Designing a nanobody against CmtR

This site on CmtR, a helix-turn-helix transcriptional regulator from actinomycetes, poses a mixed chemical problem. Positively charged arginines surround strands that expose a tyrosine ring and backbone groups, so a binder faces charge, nonpolar surface and hydrogen-bonding partners in one small area. All structures and binding effects here are model predictions, and experiments might disagree.

Target sequence: MLTCETRGAALARLGRALADPTRCRILVALLDGVHYPGQLAAQLNLSRSNVSNHLACLRGCGLVVATYEGRQVRYELADPHLKKALGELVHVVLAVDPGEPCLDSASATG

Starting nanobody: EVQLVESGGGLVQPGGSLRLSCAASGFTVSDYPMAWFRQAPGKEREGVSGIAIREDYTYYADSVKGRFTISSDNAKNTVYLQMNSLRPEDTAVYYCARDSISDPGDFEEEDMAYWGKGTLVTVSS

A model of the two together, with the target as the first chain:
Amino acid sequence: MLTCETRGAALARLGRALADPTRCRILVALLDGVHYPGQLAAQLNLSRSNVSNHLACLRGCGLVVATYEGRQVRYELADPHLKKALGELVHVVLAVDPGEPCLDSASATG
Amino acid sequence: EVQLVESGGGLVQPGGSLRLSCAASGFTVSDYPMAWFRQAPGKEREGVSGIAIREDYTYYADSVKGRFTISSDNAKNTVYLQMNSLRPEDTAVYYCARDSISDPGDFEEEDMAYWGKGTLVTVSS
């Protein structure tokens, strides 16, 4: 059971990981059952090094785990709650005005 | 700068043994996945074995399992490939390679950022 402060820190960590469009595409592909860097690179039309760097960032943030399978590394979402939450988040419709700014330097002011 | 220098290749009879060495400089071998590849004349380069010291993991291609052993000596910053029960089909130039990142990485050729010059192993009667 997490305290209010640790829940906030966990959400902020998740937010930082989601702030990159490429990491989001990788997370969605993982949710859809694509677990290997080579397949991720091919399906997302990204270089293998770009995918590997983003997976390293996601692993450092605690969103994915890596397991060796022969010569390959299988990546999976680290927590079933995360998997379920991401599955719901991809269906969210945000009512935004395309001309309205969002989080313009807000992380620096807090 | 990262450098990988292979040694230990040569001519050996079928059933014989050789130990290949990959001396590394510019990084610590325990920090990155390392692998051995080989390329026979007229064939594509193929993965042979890999080691991820930090993850305590080793990999072997099916064609070499039970005959080859990958290991390291961290004090010498060197990775080894002990090759036993050699067959003519093992004849190839053997290359040492290092992954581009220190996070868990696969042993696929496309993910290797640094390569040695290779050492020739010939198995013939």

Numbering runs sequentially along each chain, not by an antibody scheme. The binder engages through its CDR2 and CDR3 loops. Each candidate modifies the baseline, the best design so far, and is compared with it.

Q: Binder Glu55 and Tyr57 (CDR2) and Phe107 (CDR3) all lie against target Tyr68, and the latter two also bond to the target's backbone. Is the Glu55Ile, Tyr57Phe, Phe107Met candidate predicted to bind more strongly or weakly?

A: Much more weakly. No reliable pose emerges, so the contacts cannot single out a cause.

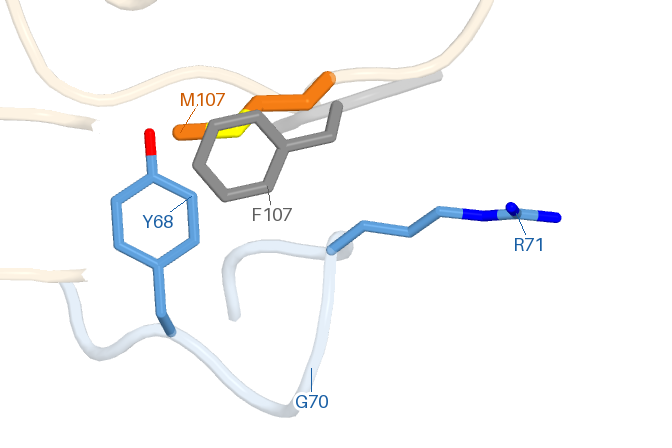
Phe107Met beside target Tyr68, Gly70 and Arg71, with the old side chain gray, the new one orange and the target blue. The close-ups each come from a single predicted structure, whose polar contacts are dashed; only those that persist from model to model count as bonds in the text.

Q: Binder Tyr59 (CDR2) covers target Gly70 and Arg71, while in CDR3 Gly105 hydrogen-bonds to target Tyr68 and Asp111 pairs with target Arg48. Is Tyr59Leu, Gly105Pro, Asp111Ser worth synthesizing for tighter binding?

A: No, it is predicted to bind far worse, with uncertain placement. Losing a ring, backbone freedom or a charge could each contribute.

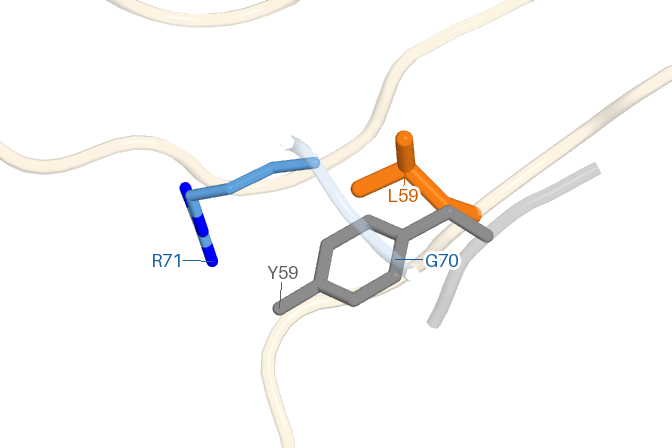
Tyr59Leu beside target Gly70 and Arg71.

Q: Binder Asp106 (CDR3) forms a salt bridge with target Arg48 and touches Gln72. Does Asp106Thr leave predicted affinity intact?

A: Yes, roughly, and the baseline stays. Threonine gives up the bridge but contacts target Gln72 and Val73, which may compensate.

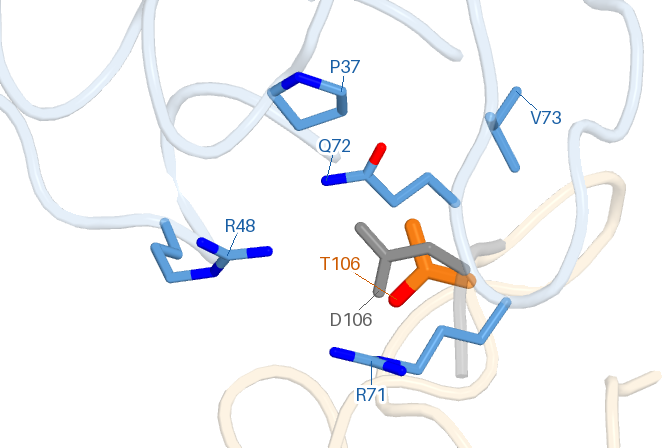
Asp106Thr among target Arg48, Gln72 and Val73.

Q: Binder Tyr57 rests against target Tyr68 and hydrogen-bonds to the Gly70 backbone. Is Tyr57Lys a predicted improvement?

A: No, a large step backward, without a dependable pose. A flexible cation is probably a poor stand-in for the ring and hydroxyl.

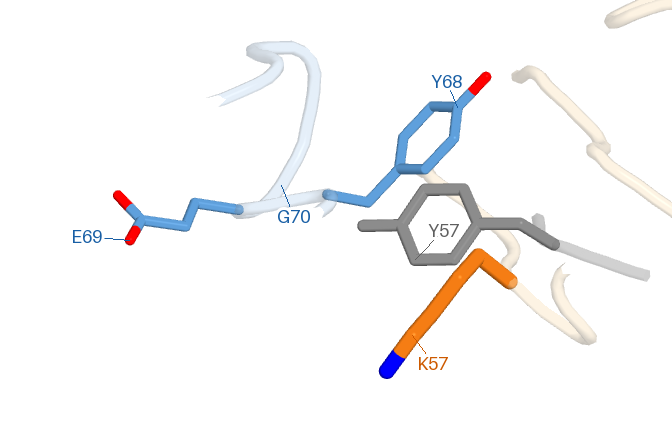
Tyr57Lys near target Tyr68, Glu69 and Gly70.

Q: What is the expected effect of Tyr57Met, replacing that same contact with target Tyr68 and Gly70?

A: Greatly diminished binding is expected, again with no settled pose. Methionine is neutral, so lysine's charge is unlikely to be the whole explanation.

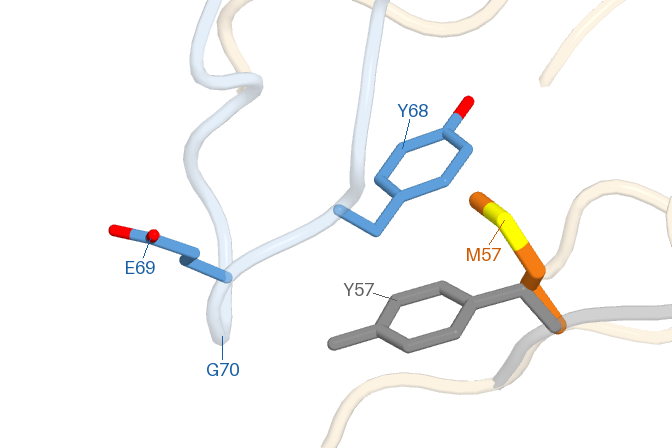
Tyr57Met, overlaid on the baseline pose, near target Tyr68 and Gly70.

Q: Binder Pro33 (CDR1) grazes target Tyr68, Phe107 meets Tyr68 and Arg71, and Glu110 (CDR3) touches Arg48. Which way does predicted affinity move with Pro33Leu, Phe107Pro, Glu110Trp?

A: Sharply downward, and the complex is poorly defined. Proline lacks an amide hydrogen and could disrupt backbone pairing with target Arg71, though its effect is not isolated.

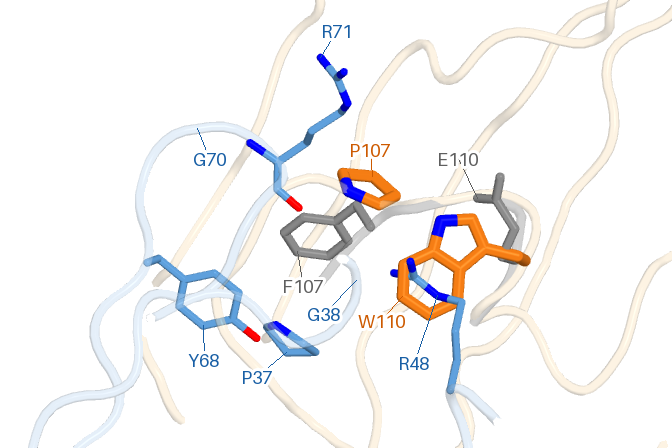
Glu110Trp and Phe107Pro, overlaid on the baseline pose, with target Arg48, Tyr68 and Arg71.

Q: Binder Tyr59 lies over the target's Gly70–Arg71 loop. Does Tyr59Trp make a stronger or weaker predicted binder?

A: Stronger, and it becomes the baseline. Tryptophan covers the same residues, and binder Phe107 gains a further backbone hydrogen bond to target Arg71. The broader ring probably seats this loop better.

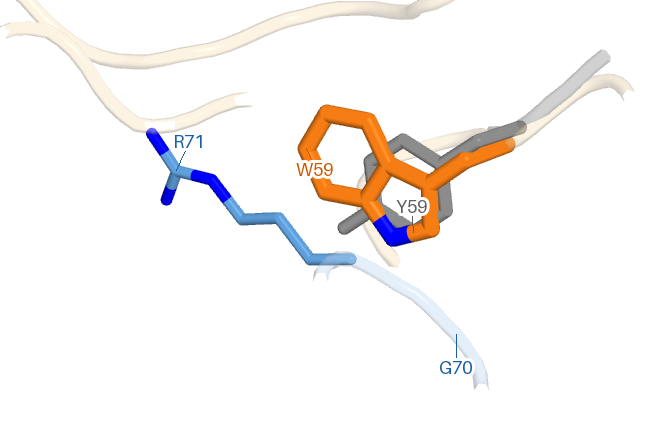
Tyr59Trp beside target Gly70 and Arg71.

Q: Binder Tyr57 now lies against both target Tyr68 and Gly70, keeping its hydrogen bond. Is Tyr57Arg worth making?

A: No, predicted binding is far worse and no convincing pose appears. Together with lysine and methionine, this suggests that a long side chain cannot replace tyrosine's shape and bonding.

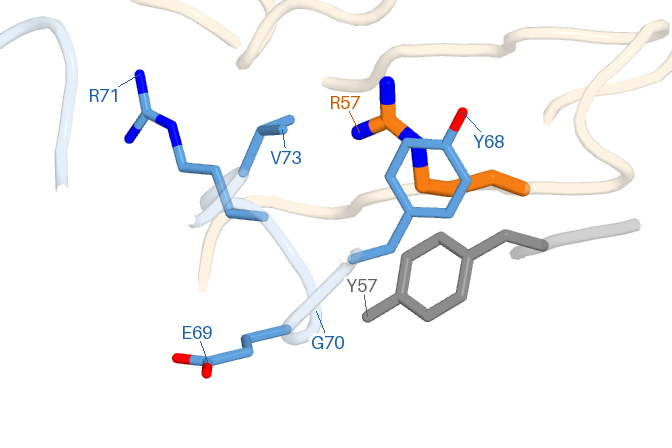
Tyr57Arg near target Tyr68, Gly70 and Arg71.

Q: Binder Pro104 (CDR3) nestles among target Arg59, Ala66, Tyr68 and Val73, and Gly105 bonds to Tyr68. Does Pro104Ala with Gly105Pro preserve predicted affinity?

A: No, it drops steeply. Both positions keep their backbone hydrogen bonds, but alanine loses touch with target Ala66, Tyr68 and Val73. Binder Asp106 and Phe107 also lose hydrogen bonds, to target Val73 and Arg71 respectively. An underfilled patch and a distorted loop are both plausible causes.

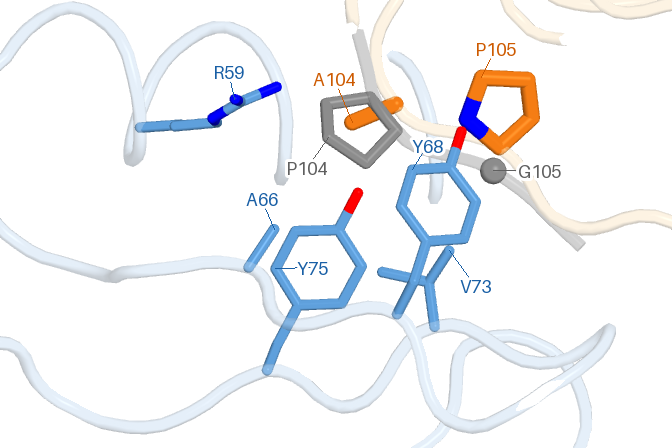
Pro104Ala and Gly105Pro among target Arg59, Ala66, Tyr68 and Val73.

Q: Binder Trp59 covers target Gly70 and Arg71. Is Trp59Gln predicted to improve on the baseline?

A: No, it is a major setback, with no trustworthy pose. Glutamine probably offers too little flat surface for this loop.

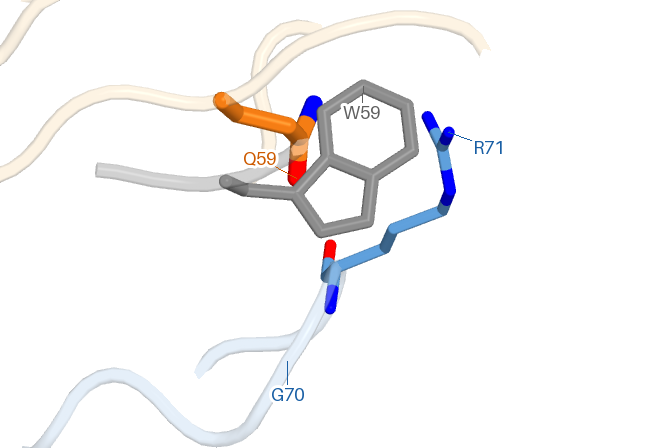
Trp59Gln beside target Gly70 and Arg71.

Q: Binder Ala52 (CDR2) touches target Tyr68, while Ser100 (CDR3) has no lasting target contact. What effect is expected from Ala52Asp with Ser100Asn?

A: Enhanced binding is expected, and both substitutions enter the baseline. Asp52 keeps the contact and adds a hydrogen bond to target Tyr68, while Asn100 brushes target Ser49 and Asn53. The new bond is an attractive explanation, but neither change is tried alone.

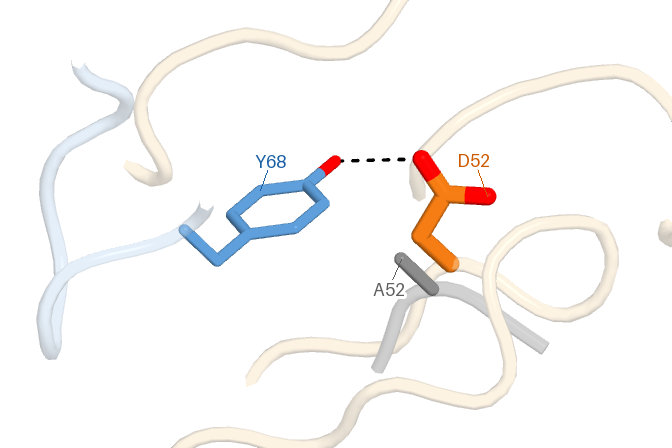
Ala52Asp beside target Tyr68.

Q: Binder Asp52 bonds to target Tyr68, Phe107 lies against Tyr68 and Arg71, and Asp111 pairs with Arg48. Where does predicted affinity go with Asp52Arg, Phe107Trp, Asp111Asn?

A: Far downward. Arg52 hardly reaches target Tyr68, Trp107 keeps only part of the hydrogen bonding to Arg71, and Asn111 touches Arg48 without a salt bridge. Binder Glu55 also loses a bridge it has formed with target Arg59. Reduced negative charge probably suits this site poorly.

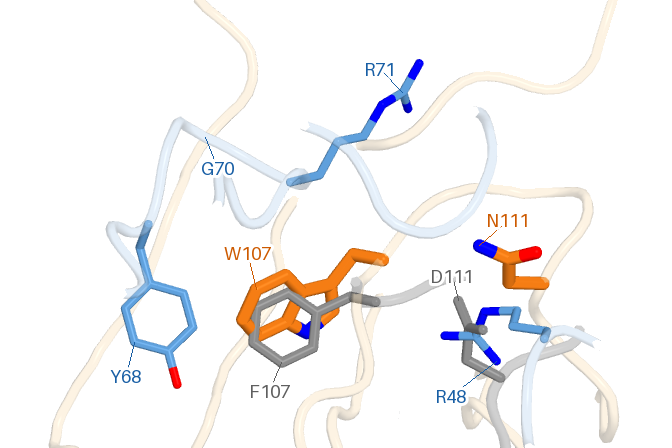
Phe107Trp and Asp111Asn with target Arg48, Tyr68 and Arg71.

Q: Binder Trp59 covers the target's loop, and Asp106 pairs with target Arg48, touches Gln72 and bonds to the Val73 backbone. Is Trp59Tyr with Asp106Ser predicted to be stronger or weaker?

A: Much weaker. Tyrosine still covers the loop, but Phe107's extra bond to target Arg71 disappears. Ser106 makes only glancing contacts, although binder Glu108 gains a bond to target Gln72. Undoing the earlier tryptophan gain probably explains some of the drop.

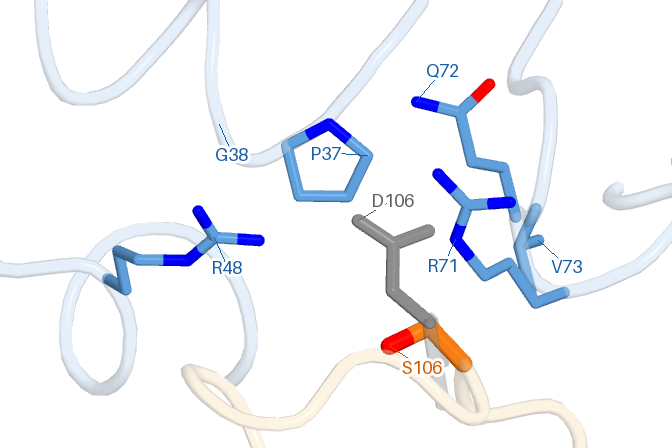
Asp106Ser among target Arg48, Gln72 and Val73.

Q: Binder Asp52 hydrogen-bonds to target Tyr68, and Glu108 (CDR3) forms a salt bridge with target Arg71. Does Asp52His with Glu108Leu merit synthesis?

A: No, it is expected to bind far worse. Both new residues touch the same partners, but the hydrogen bond and bridge are gone, suggesting that contact alone is insufficient.

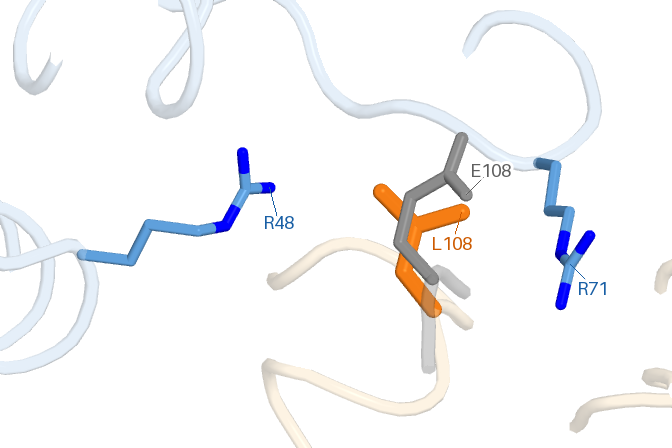
Glu108Leu near target Arg48 and Arg71.

Q: Binder Asp103 (CDR3) touches Ala56 and pairs with Arg59 on a target helix. Does predicted affinity survive Asp103Tyr?

A: No, it falls heavily. Tyrosine keeps the Ala56 contact but loses the salt bridge. This lone substitution points to a need for an acid here, though the added bulk may also hurt.

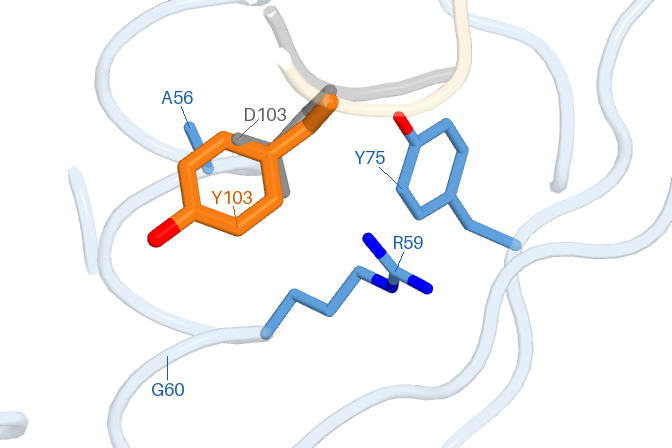
Asp103Tyr beside target Ala56 and Arg59.

Q: Binder Trp59 spans target Gly70 and Arg71, and Asp111 pairs with target Arg48. Is Trp59Asp with Asp111Tyr a predicted advance?

A: No, a large retreat. Asp59 touches only target Gly70, and Tyr111 meets Arg48 without a bridge. Evidently an acid near an arginine does not guarantee a pairing.

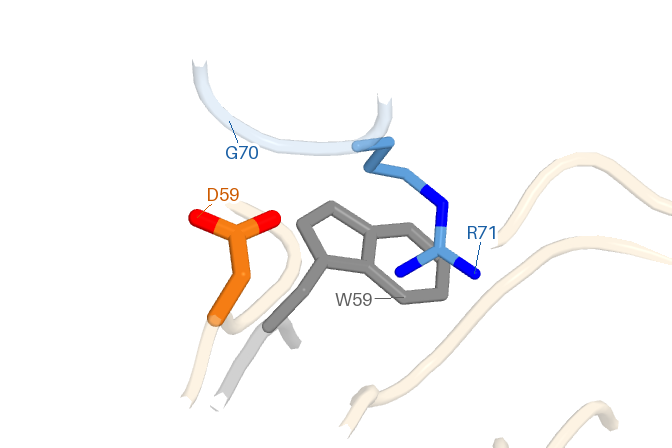
Trp59Asp beside target Gly70 and Arg71.

Q: Binder Asp103 pairs with target Arg59, Gly105 bonds to Tyr68, and Glu110 touches Arg48. What is expected of Asp103Gln, Gly105Pro, Glu110Asn?

A: Strongly diminished binding is expected. Gln103 trades the bridge for a hydrogen bond, Pro105 loses its bond to target Tyr68, and Asn110 drifts out of contact. Binder Pro104 also leaves target Ala66. Lost charge and a stiffer loop may share the blame.

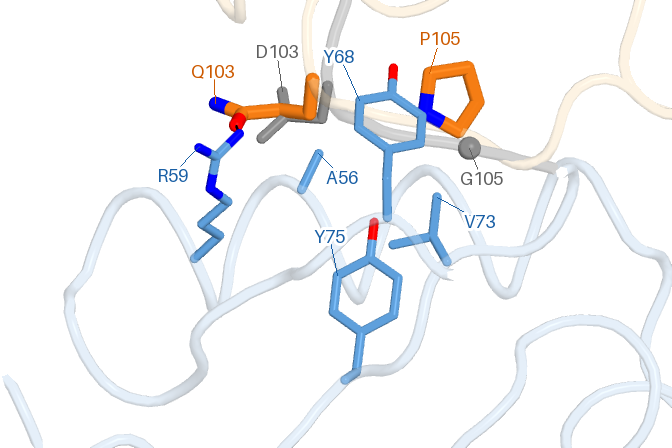
Asp103Gln and Gly105Pro with target Ala56, Arg59 and Tyr68.

Q: Binder Val29 (CDR1) and Asp99 (CDR3) make no lasting target contact, while Pro104 touches target Arg59, Ala66 and Tyr68 and bonds through its backbone to Tyr75. Which way does predicted affinity move with Val29Ile, Asp99Asn, Pro104Leu?

A: Upward, and all three are kept. Leu104 retains the backbone bond and leaves target Arg59 to spread across Ala66, Thr67, Tyr68 and Val73. Binder Asp103 and Asp106 add contacts with target Arg59 and Pro37 respectively. Leucine probably fills the nonpolar patch better, though Ile29 and Asn99, still away from the target, could help indirectly.

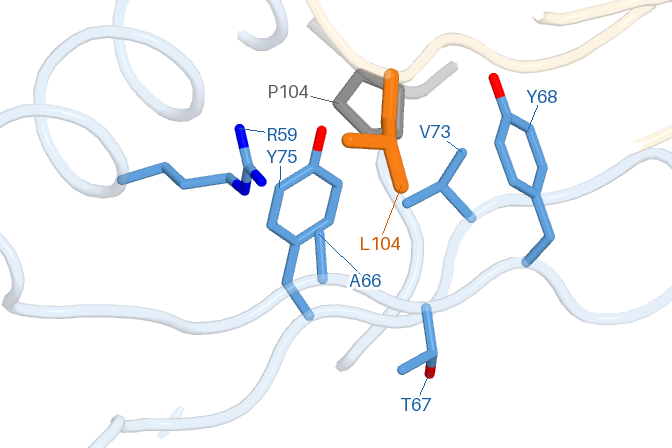
Pro104Leu among target Ala66, Thr67, Tyr68 and Val73.

That candidate is the best overall. It carries Val29Ile, Ala52Asp, Tyr59Trp, Asp99Asn, Ser100Asn and Pro104Leu, has a confidently modelled interface, and is predicted to bind far better than the start.

Final nanobody: EVQLVESGGGLVQPGGSLRLSCAASGFTISDYPMAWFRQAPGKEREGVSGIDIREDYTWYADSVKGRFTISSDNAKNTVYLQMNSLRPEDTAVYYCARNNISDLGDFEEEDMAYWGKGTLVTVSS

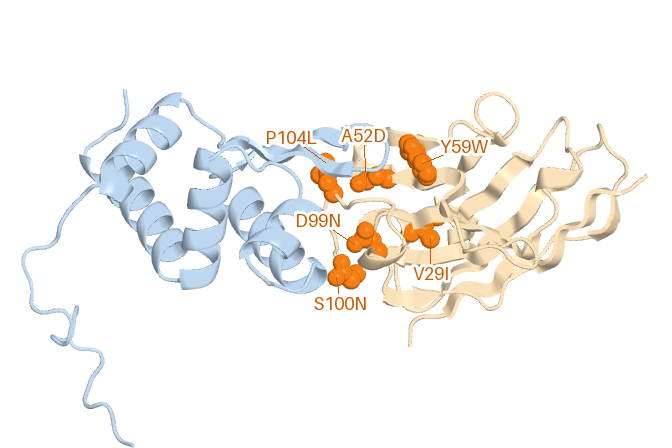
The final complex, with the target pale blue, the binder pale orange and the substituted side chains as orange spheres.

The predictions favor a binder that surrounds target Tyr68 and the Gly70–Arg71 loop with aromatic rings: tyrosine at 57, tryptophan at 59 and phenylalanine at 107. They also favor binder Asp52 as a hydrogen-bond partner for target Tyr68, Leu104 on the neighboring strands, and a flexible Gly105, although these are only varied alongside other substitutions.

Around that core, the predictions favor acids facing the target's arginines: binder Asp103 and Glu55 toward Arg59, Glu108 toward Arg71, and Asp111 toward Arg48. The evidence is clearest for Asp103, while binder position 106 tolerates threonine in the starting design. They argue against replacing the rings at binder positions 57 and 59 with nonaromatic side chains and, less directly, against proline at 105 or 107 and against trading paired acids for uncharged bulk.